The site on this Streptococcus deoxyribonuclease poses a mixed chemical problem: a binder must cover exposed methionine, phenylalanine, tyrosine and valine side chains while accommodating the acidic residues beside them, which are costly to bury without polar partners. Every structure here is predicted, and every binding outcome is inferred from those models rather than measured.

Target sequence: MIYRIGLVQNAINIRAQQAAEAEQARQETARLAAEQQQTRIVYVARNGTADVYWYSMENMPSNTRFDRVVSMTEADAIASGKRHTSKE

Starting nanobody (VHH): EVQLVESGGGVVQPGGSLRLSCAASGFTFSSSWDAWYRQAAGIERELIASIVGDRPAYYVDSVKGRFTISRDNSENTMYLQMNSLRAEDTGLYYCARLDLKNPPHIYWGQGTLVTVSS

Predicted complex (target, then binder):
């Protein structure tokens, strides 16, 4: 009986530790993603007035007026109401 | 230092042809947007043709079917073949290049003059 209670408590402790580690990993992933948005450069056509942004100019349509593409951080693009293109 | 040098401009009669060249020197871009612009007197510089790598070229309506943009990868040179020239094609022609992997710096040539006159 005592050994079975100890094994159950060890299993409960192991699951609690695994859950805490999973939550810490999730929080670190979210922190890194938010940091990336603050530093990641994105590209917006039509002198920055387009509604979508791109991670890579190589992926923009070949008829793009690249002389009217501006760069900004992803965070600034999102704050301006823009969204990532579905074509990347 | 990246430099673009246009050549091939001159005086030609309406209906004539010219071939412009744009030689690039400095470093070679692994992926580039290459373009021709023209500027008539008193008007902003306008895009007329562009090309990205091996993808189909883009042309504005006023030159479509008459002008052809092309690249020679081995010579780091871009061309504009201009056929069926009209008086309204008169202007300074500029080449431009953008490294799509390191934008938004557009490199510009000094311009070559094309005069279409009878």
């Amino acid at each position: 009986m005592i050994y079975r209670i100890g094994l159950v408590q060890n299993a409960i402790n192991i699951r609690a530790q695994q859950a805490a580690e999973a939550e810490q990993a999730r929080q670190e992933t979210a922190r890194l993603a938010a940091e990336q948005q603050q530093t990641r450069i994105v590209y917006v056509a039509r002198n920055g007035t387009a509604d979508v942004y791109w991670y890579s100019m190589e992926n923009m349509p070949s008829n793009t007026r690249f002389d009217r593409v501006v760069s900004m951080t992803e965070a600034d693009a999102i704050a301006s109401g823009k969204r990532h293109t579905s074509k990347e | 230092e990246v430099q673009l040098v246009e050549s091939g401009g001159g005086v030609v009669q309406p209906g004539g042809s010219l071939r412009l060249s744009c030689a690039a020197s400095g470093f070679t871009f692994s992926s580039s947007w290459d373009a021709w612009y023209r500027q008539a007197a008193g008007i902003e510089r306008e895009l007329i043709a562009s090309i990205v790598g091996d993808r189909p070229a883009y042309y504005v309506d006023s030159v479509k079917g008459r002008f052809t943009i092309s690249r020679d990868n081995s010579e780091n040179t871009m061309y504009l073949q201009m056929n069926s020239l009209r008086a309204e094609d008169t202007g300074l022609y500029y080449c431009a290049r953008l490294d799509l992997k390191n934008p938004p710096h557009i490199y510009w040539g000094q311009g070559t003059l094309v005069t279409v006159s009878s």

Numbering is sequential along each chain, not by an antibody scheme. Initially, binder Trp33, Leu98 and Leu100 gather around target Phe66, while binder Ser31 and Tyr37 hydrogen-bond to target Glu58 and Asp67, respectively. Each mutant is built on and compared with the reference, the best binder so far.

## Mutant 1

With p.Pro56Tyr/p.Leu98Trp in place, predicted binding is weaker than for the reference. In CDR2, Pro56 only grazes target Ser62, whereas CDR3 Leu98 rests against target Met57 and Phe66. The mutant cannot be placed reliably. Tryptophan may crowd that patch, although the edits are not separated.

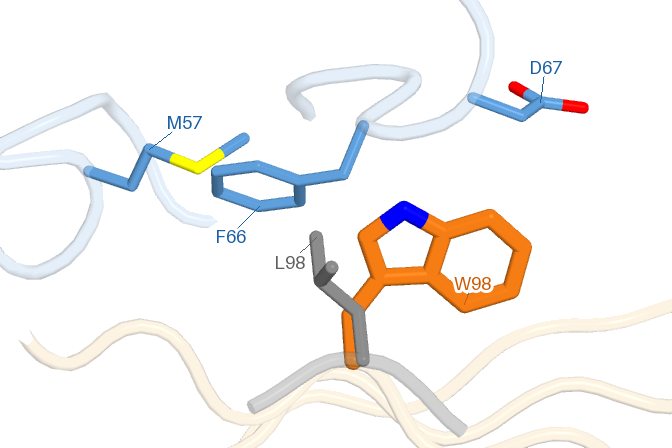
The p.Leu98Trp edit, with the old side chain gray, the new one orange and target Met57, Phe66 and Asp67 blue. Each close-up shows one of several predicted models, with close polar atoms joined by dashes; the text counts only contacts that most of the models share.

## Mutant 2

If p.Asn102Val is engineered into the binder, the target is expected to find it a tighter partner. CDR3 Asn102 has no steady contact; valine lightly touches target Tyr43 and Met57, and binder Pro104 gains packing against target Val69 and Val70. A nonpolar residue plausibly helps the loop settle onto this hydrophobic surface. The edit is carried forward.

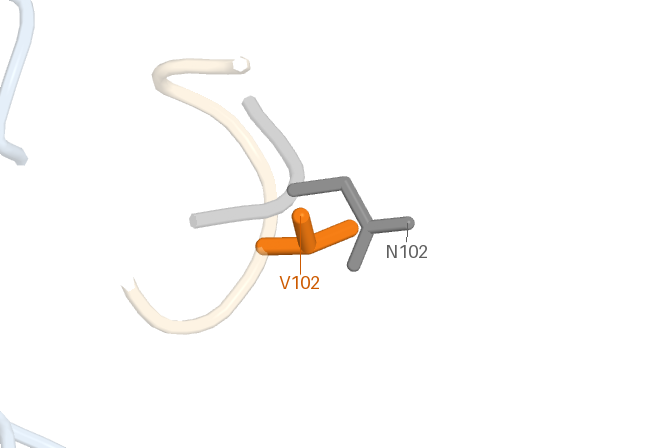
The p.Asn102Val edit, with no target residue close enough to draw.

## Mutant 3

For p.Val52Pro/p.Leu100Ile/p.Pro103Asp, the computed result is a loss of binding relative to the reference. CDR2 residue 52 trades target Phe66 for Ser62. In CDR3, residue 100 keeps target Glu58 but loses Met57 and Phe66, Asp103 grazes target Met57 instead of Tyr43 and Ser71, and Pro104 loses target Val70. Thinner hydrophobic coverage is a likely cause.

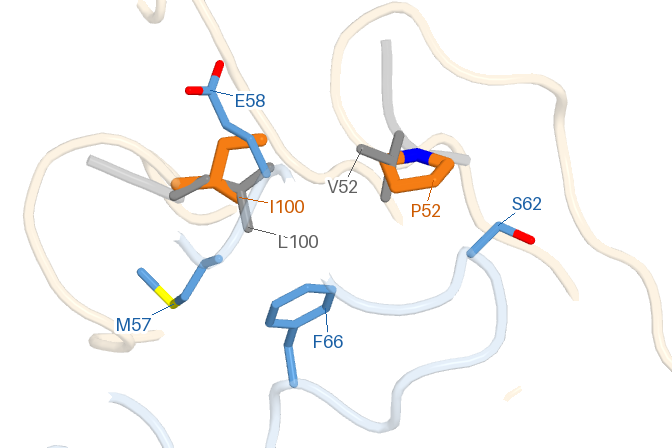
The p.Leu100Ile/p.Val52Pro edits with target Met57, Glu58, Ser62 and Phe66.

## Mutant 4

For p.Leu98Tyr, predicted binding deteriorates sharply. Leucine's packing against target Met57 and Phe66 gives way to an uncertain pose. Both aromatic replacements at this CDR3 position appear in poorer mutants, suggesting a space that fits leucine but not a large, rigid ring.

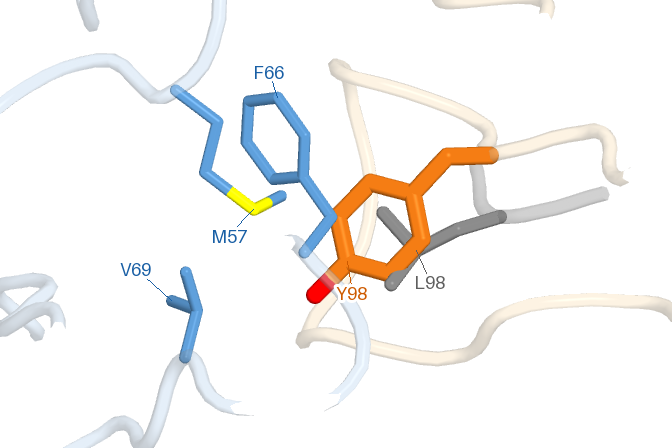
The p.Leu98Tyr edit with target Met57, Phe66 and Val69.

## Mutant 5

The binder carries p.Trp33Thr; modelled affinity falls far below the reference. CDR1 Trp33 lies against target Phe66, and no dependable complex emerges without it. Small, polar threonine probably cannot replace the broad indole surface.

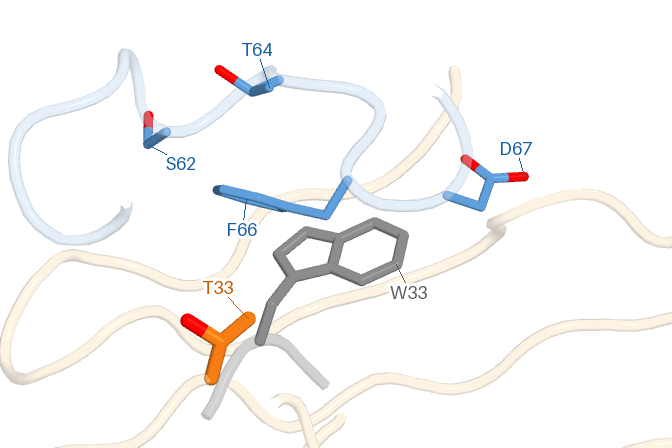
The p.Trp33Thr edit with target Ser62, Thr64, Phe66 and Asp67.

## Mutant 6

With p.Ser50Asp/p.Asp99Tyr in place, predicted binding is much weaker. CDR2 Ser50 has no steady target contact, and CDR3 Asp99 only brushes target Met57. The mutant has no reliable pose, and these sparse contacts do not explain the loss.

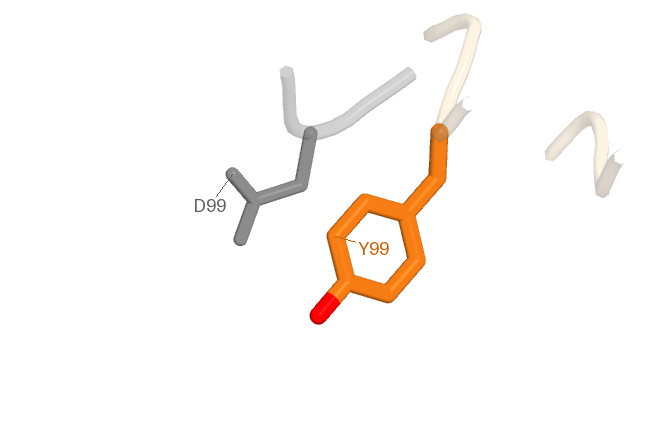
The p.Asp99Tyr edit laid onto the reference pose, with no target residue near enough to draw.

## Mutant 7

If p.Trp33Leu/p.Val52Thr/p.Pro104Phe is introduced, the binder is expected to be a far looser partner. In the reference, Trp33 and Val52 meet target Phe66, while Pro104 covers target Tyr43, Met57, Val69 and Val70. The mutant's placement is uncertain, perhaps because both hydrophobic contacts are disturbed together.

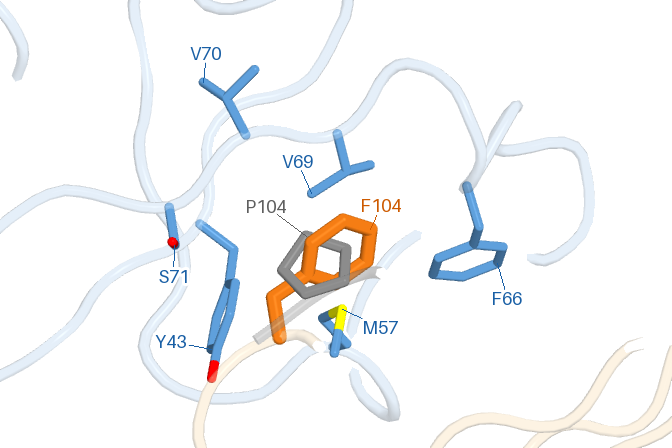
The p.Pro104Phe edit with target Tyr43, Met57, Val69 and Val70.

## Mutant 8

For p.Arg55Met/p.Ile106Lys, the computed result is a large loss of binding. CDR2 Arg55 hydrogen-bonds to the target backbone at Glu58 and Met60 and leans on target Ser62; CDR3 Ile106 contacts target Asp67. Methionine cannot donate such side-chain bonds, which may matter. Lysine could in principle pair with the aspartate, but no credible pose supports this.

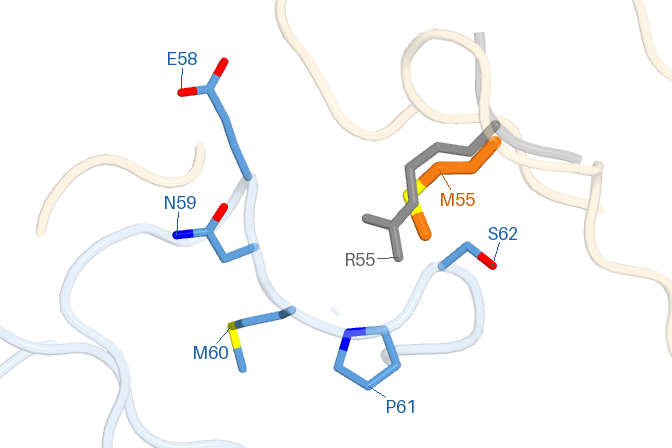
The p.Arg55Met edit laid onto the reference pose, with target Glu58, Met60 and Ser62.

## Mutant 9

For p.Arg55Asn/p.Asp99Val/p.Ile106Val, predicted binding deteriorates greatly, leaving the pose unresolved. Asparagine may be too short to reach the target backbone as arginine does, and Val106 offers target Asp67 less surface. Replacing Asp99, at the edge of target Met57, may also contribute.

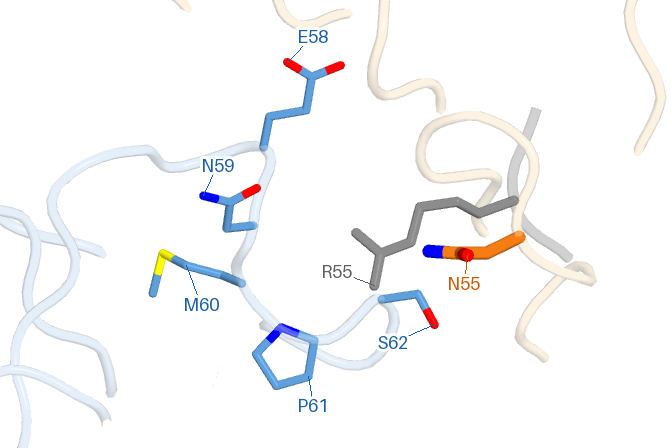
The p.Arg55Asn edit with target Glu58, Met60 and Ser62.

## Mutant 10

The binder carries p.Tyr58Val/p.Pro103Arg/p.Pro104Leu; modelled affinity increases relative to the reference. CDR2 Val58 sits against target Asn63, which tyrosine only skims. Arg103 grazes target Met57 instead of Tyr43 and Ser71, and Leu104 keeps proline's hydrophobic partners. Binder Val52 gains target Ser62, while Arg55 loses its bond to target Met60. Closer CDR2 packing may explain the gain, but no edit is isolated. All three are carried forward.

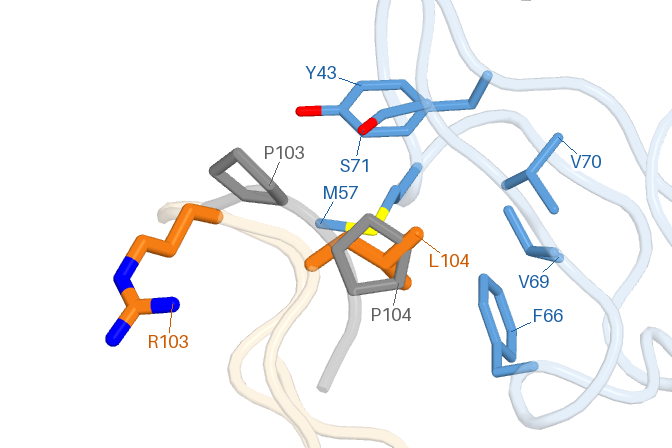
The p.Pro104Leu/p.Pro103Arg edits with target Tyr43, Met57, Val69 and Val70.

## Mutant 11

With p.Trp33Val/p.Arg55His/p.Leu104Ile in place, predicted binding is far weaker. The binder adopts a different pose. Residue 33 moves from target Phe66 to Ala25 and Thr29, and residue 55 from target Ser62 to Gln18 and Ala22, bonding to the Gln18 backbone. Residue 104 leaves its hydrophobic patch and merely brushes target Leu32. This relocation probably reflects lost anchoring.

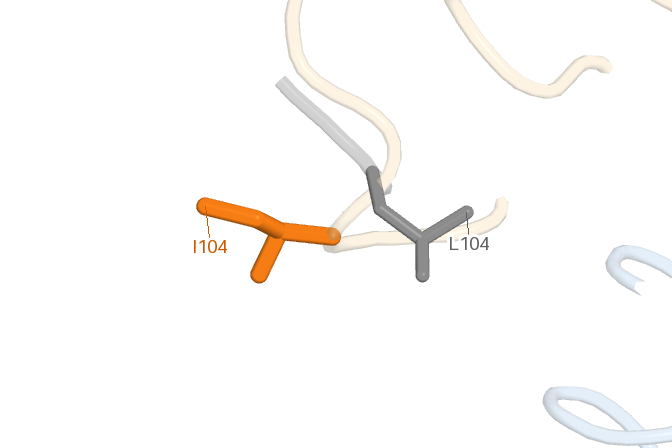
The p.Leu104Ile edit, with the old binder laid onto the new pose and no target residue near enough to draw.

## Mutant 12

If p.Gly53Asn/p.Leu104Pro is introduced, the target is expected to find the binder a tighter partner. CDR2 Asn53 just reaches target Glu58, where glycine has no steady contact. Restored Pro104 retains leucine's partners and adds target Ser71. Binder Trp33 gains target Asp67 and Val52 regains target Phe66, although Leu100 loses target Glu58. The combined packing appears more favorable, and both edits are carried forward.

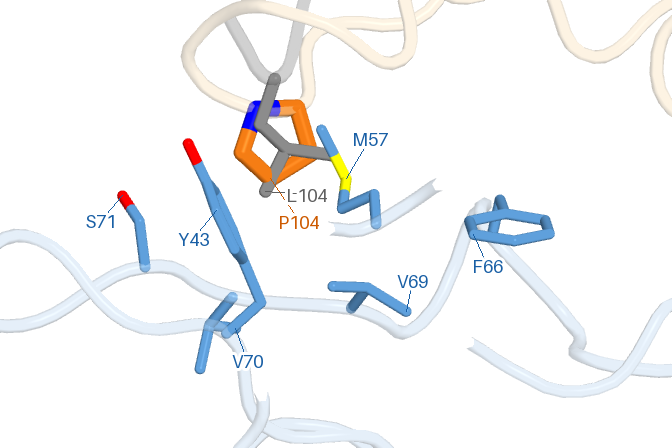
The p.Leu104Pro edit with target Tyr43, Met57, Val69, Val70 and Ser71.

## Mutant 13

For p.Ser31Arg/p.Val52Met/p.Arg103His, the computed result is a loss of binding. CDR1 Arg31 replaces serine's hydrogen bond to target Glu58 with a salt bridge, and binder Met52 and Leu100 also reach that glutamate. His103 bonds to target Ser71, replacing arginine's glancing contacts. However, Trp33 loses target Asp67 and Lys101 loses target Glu58. The new polar pairs may not repay desolvation and displaced packing.

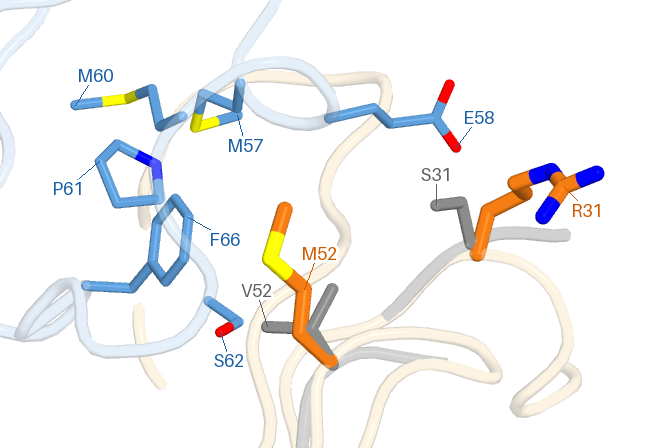
The p.Val52Met/p.Ser31Arg edits with target Glu58, Ser62 and Phe66.

## Mutant 14

For p.Val102Ser/p.Arg103Pro, predicted binding deteriorates severely. Both CDR3 positions lose their light contact with target Tyr43 and Met57, though Leu100 regains target Glu58. A preference for nonpolar residue 102 would agree with mutant 2, but proline may also constrain the loop.

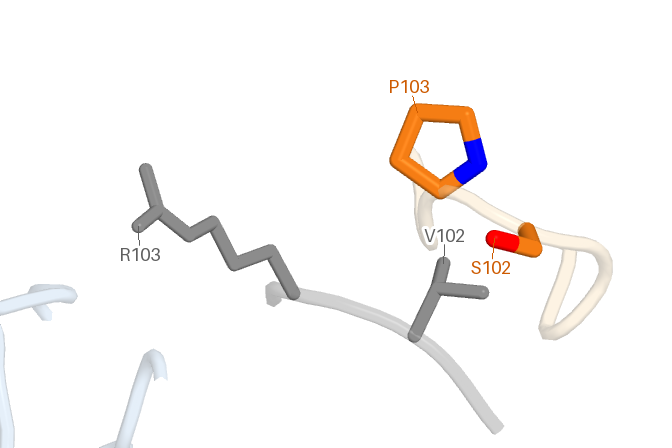
The p.Val102Ser/p.Arg103Pro edits, with the old binder laid onto the new pose and no target residue near enough to draw.

## Mutant 15

The binder carries p.Leu100Gln/p.Arg103Tyr; modelled affinity decreases greatly. In the reference, Leu100 covers target Met57 and Phe66, while Arg103 only skims target Tyr43 and Met57. A polar amide probably suits leucine's surroundings poorly, but the paired edits and uncertain pose leave the cause open.

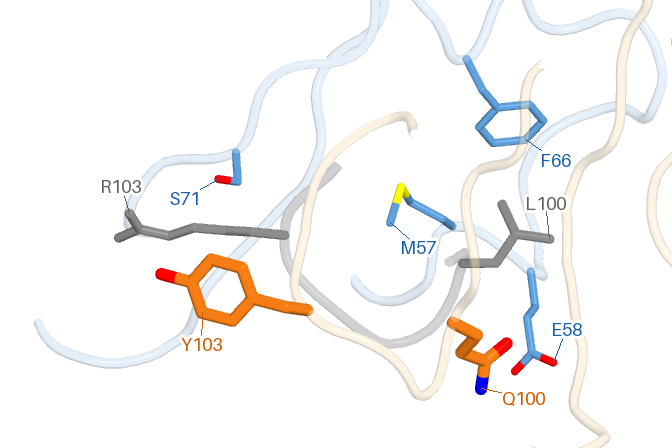
The p.Leu100Gln/p.Arg103Tyr edits laid onto the reference pose, with target Met57, Glu58, Phe66 and Ser71.

## Mutant 16

With p.Asn53Ile/p.Lys101Gly in place, predicted binding is much weaker. Residue 53 loses its slight contact with target Glu58, and CDR3 Gly101 scarcely reaches this glutamate, against which lysine packs. Val52 loses target Phe66, although Arg55 recovers its backbone bond to target Met60. Removing a positive charge beside the acid and loosening the loop may both be costly.

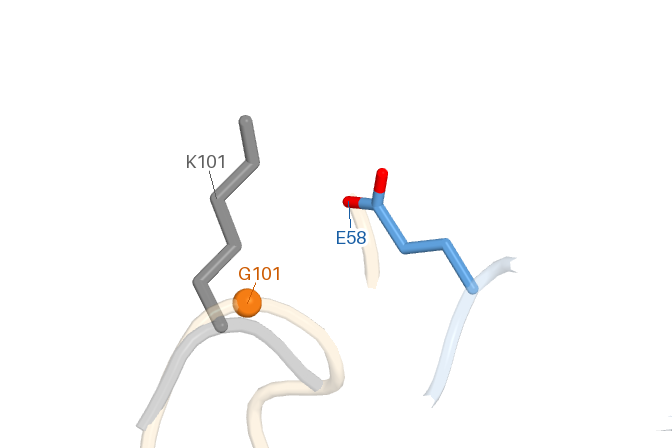
The p.Lys101Gly edit with target Glu58.

## Overall design

Mutant 12 is the best design, with a confidently modelled interface and predicted binding far better than the start. Its net edits are p.Gly53Asn/p.Tyr58Val/p.Asn102Val/p.Pro103Arg.

Final sequence: EVQLVESGGGVVQPGGSLRLSCAASGFTFSSSWDAWYRQAAGIERELIASIVNDRPAVYVDSVKGRFTISRDNSENTMYLQMNSLRAEDTGLYYCARLDLKVRPHIYWGQGTLVTVSS

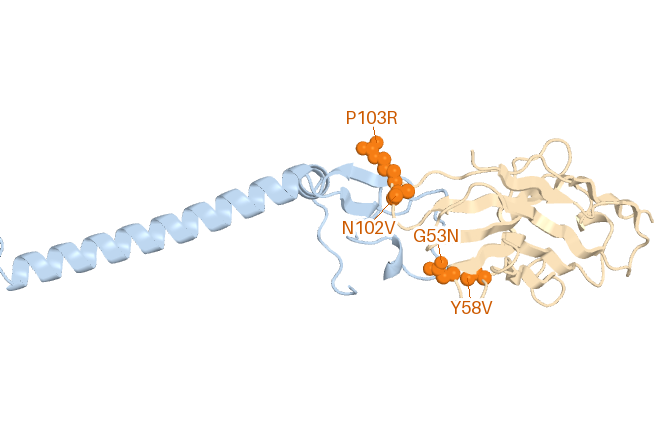
The final complex, with the target pale blue, the binder pale orange and side chains differing from the start as orange spheres.

The predictions favor closely fitted hydrophobic coverage of target Met57 and Phe66: a broad aromatic at binder position 33, leucines at 98 and 100, and valine at 52. Binder Pro104 extends this coverage over target Tyr43, Val69 and Val70, apparently helped by nonpolar Val102, while compact binder Val58 meets target Asn63.

Around this core, the favored design gives target Glu58 polar partners in binder Ser31, Lys101 and Arg55, the last reaching its backbone. Target Asp67 receives a hydrogen bond from framework Tyr37 and packing from binder Ile106. The clearest things to avoid are an aromatic at binder position 98 and a small polar residue at 33. With less certainty, the predictions also disfavor polar residues at 100 or 102 and removal of the long basic side chains at 55 and 101.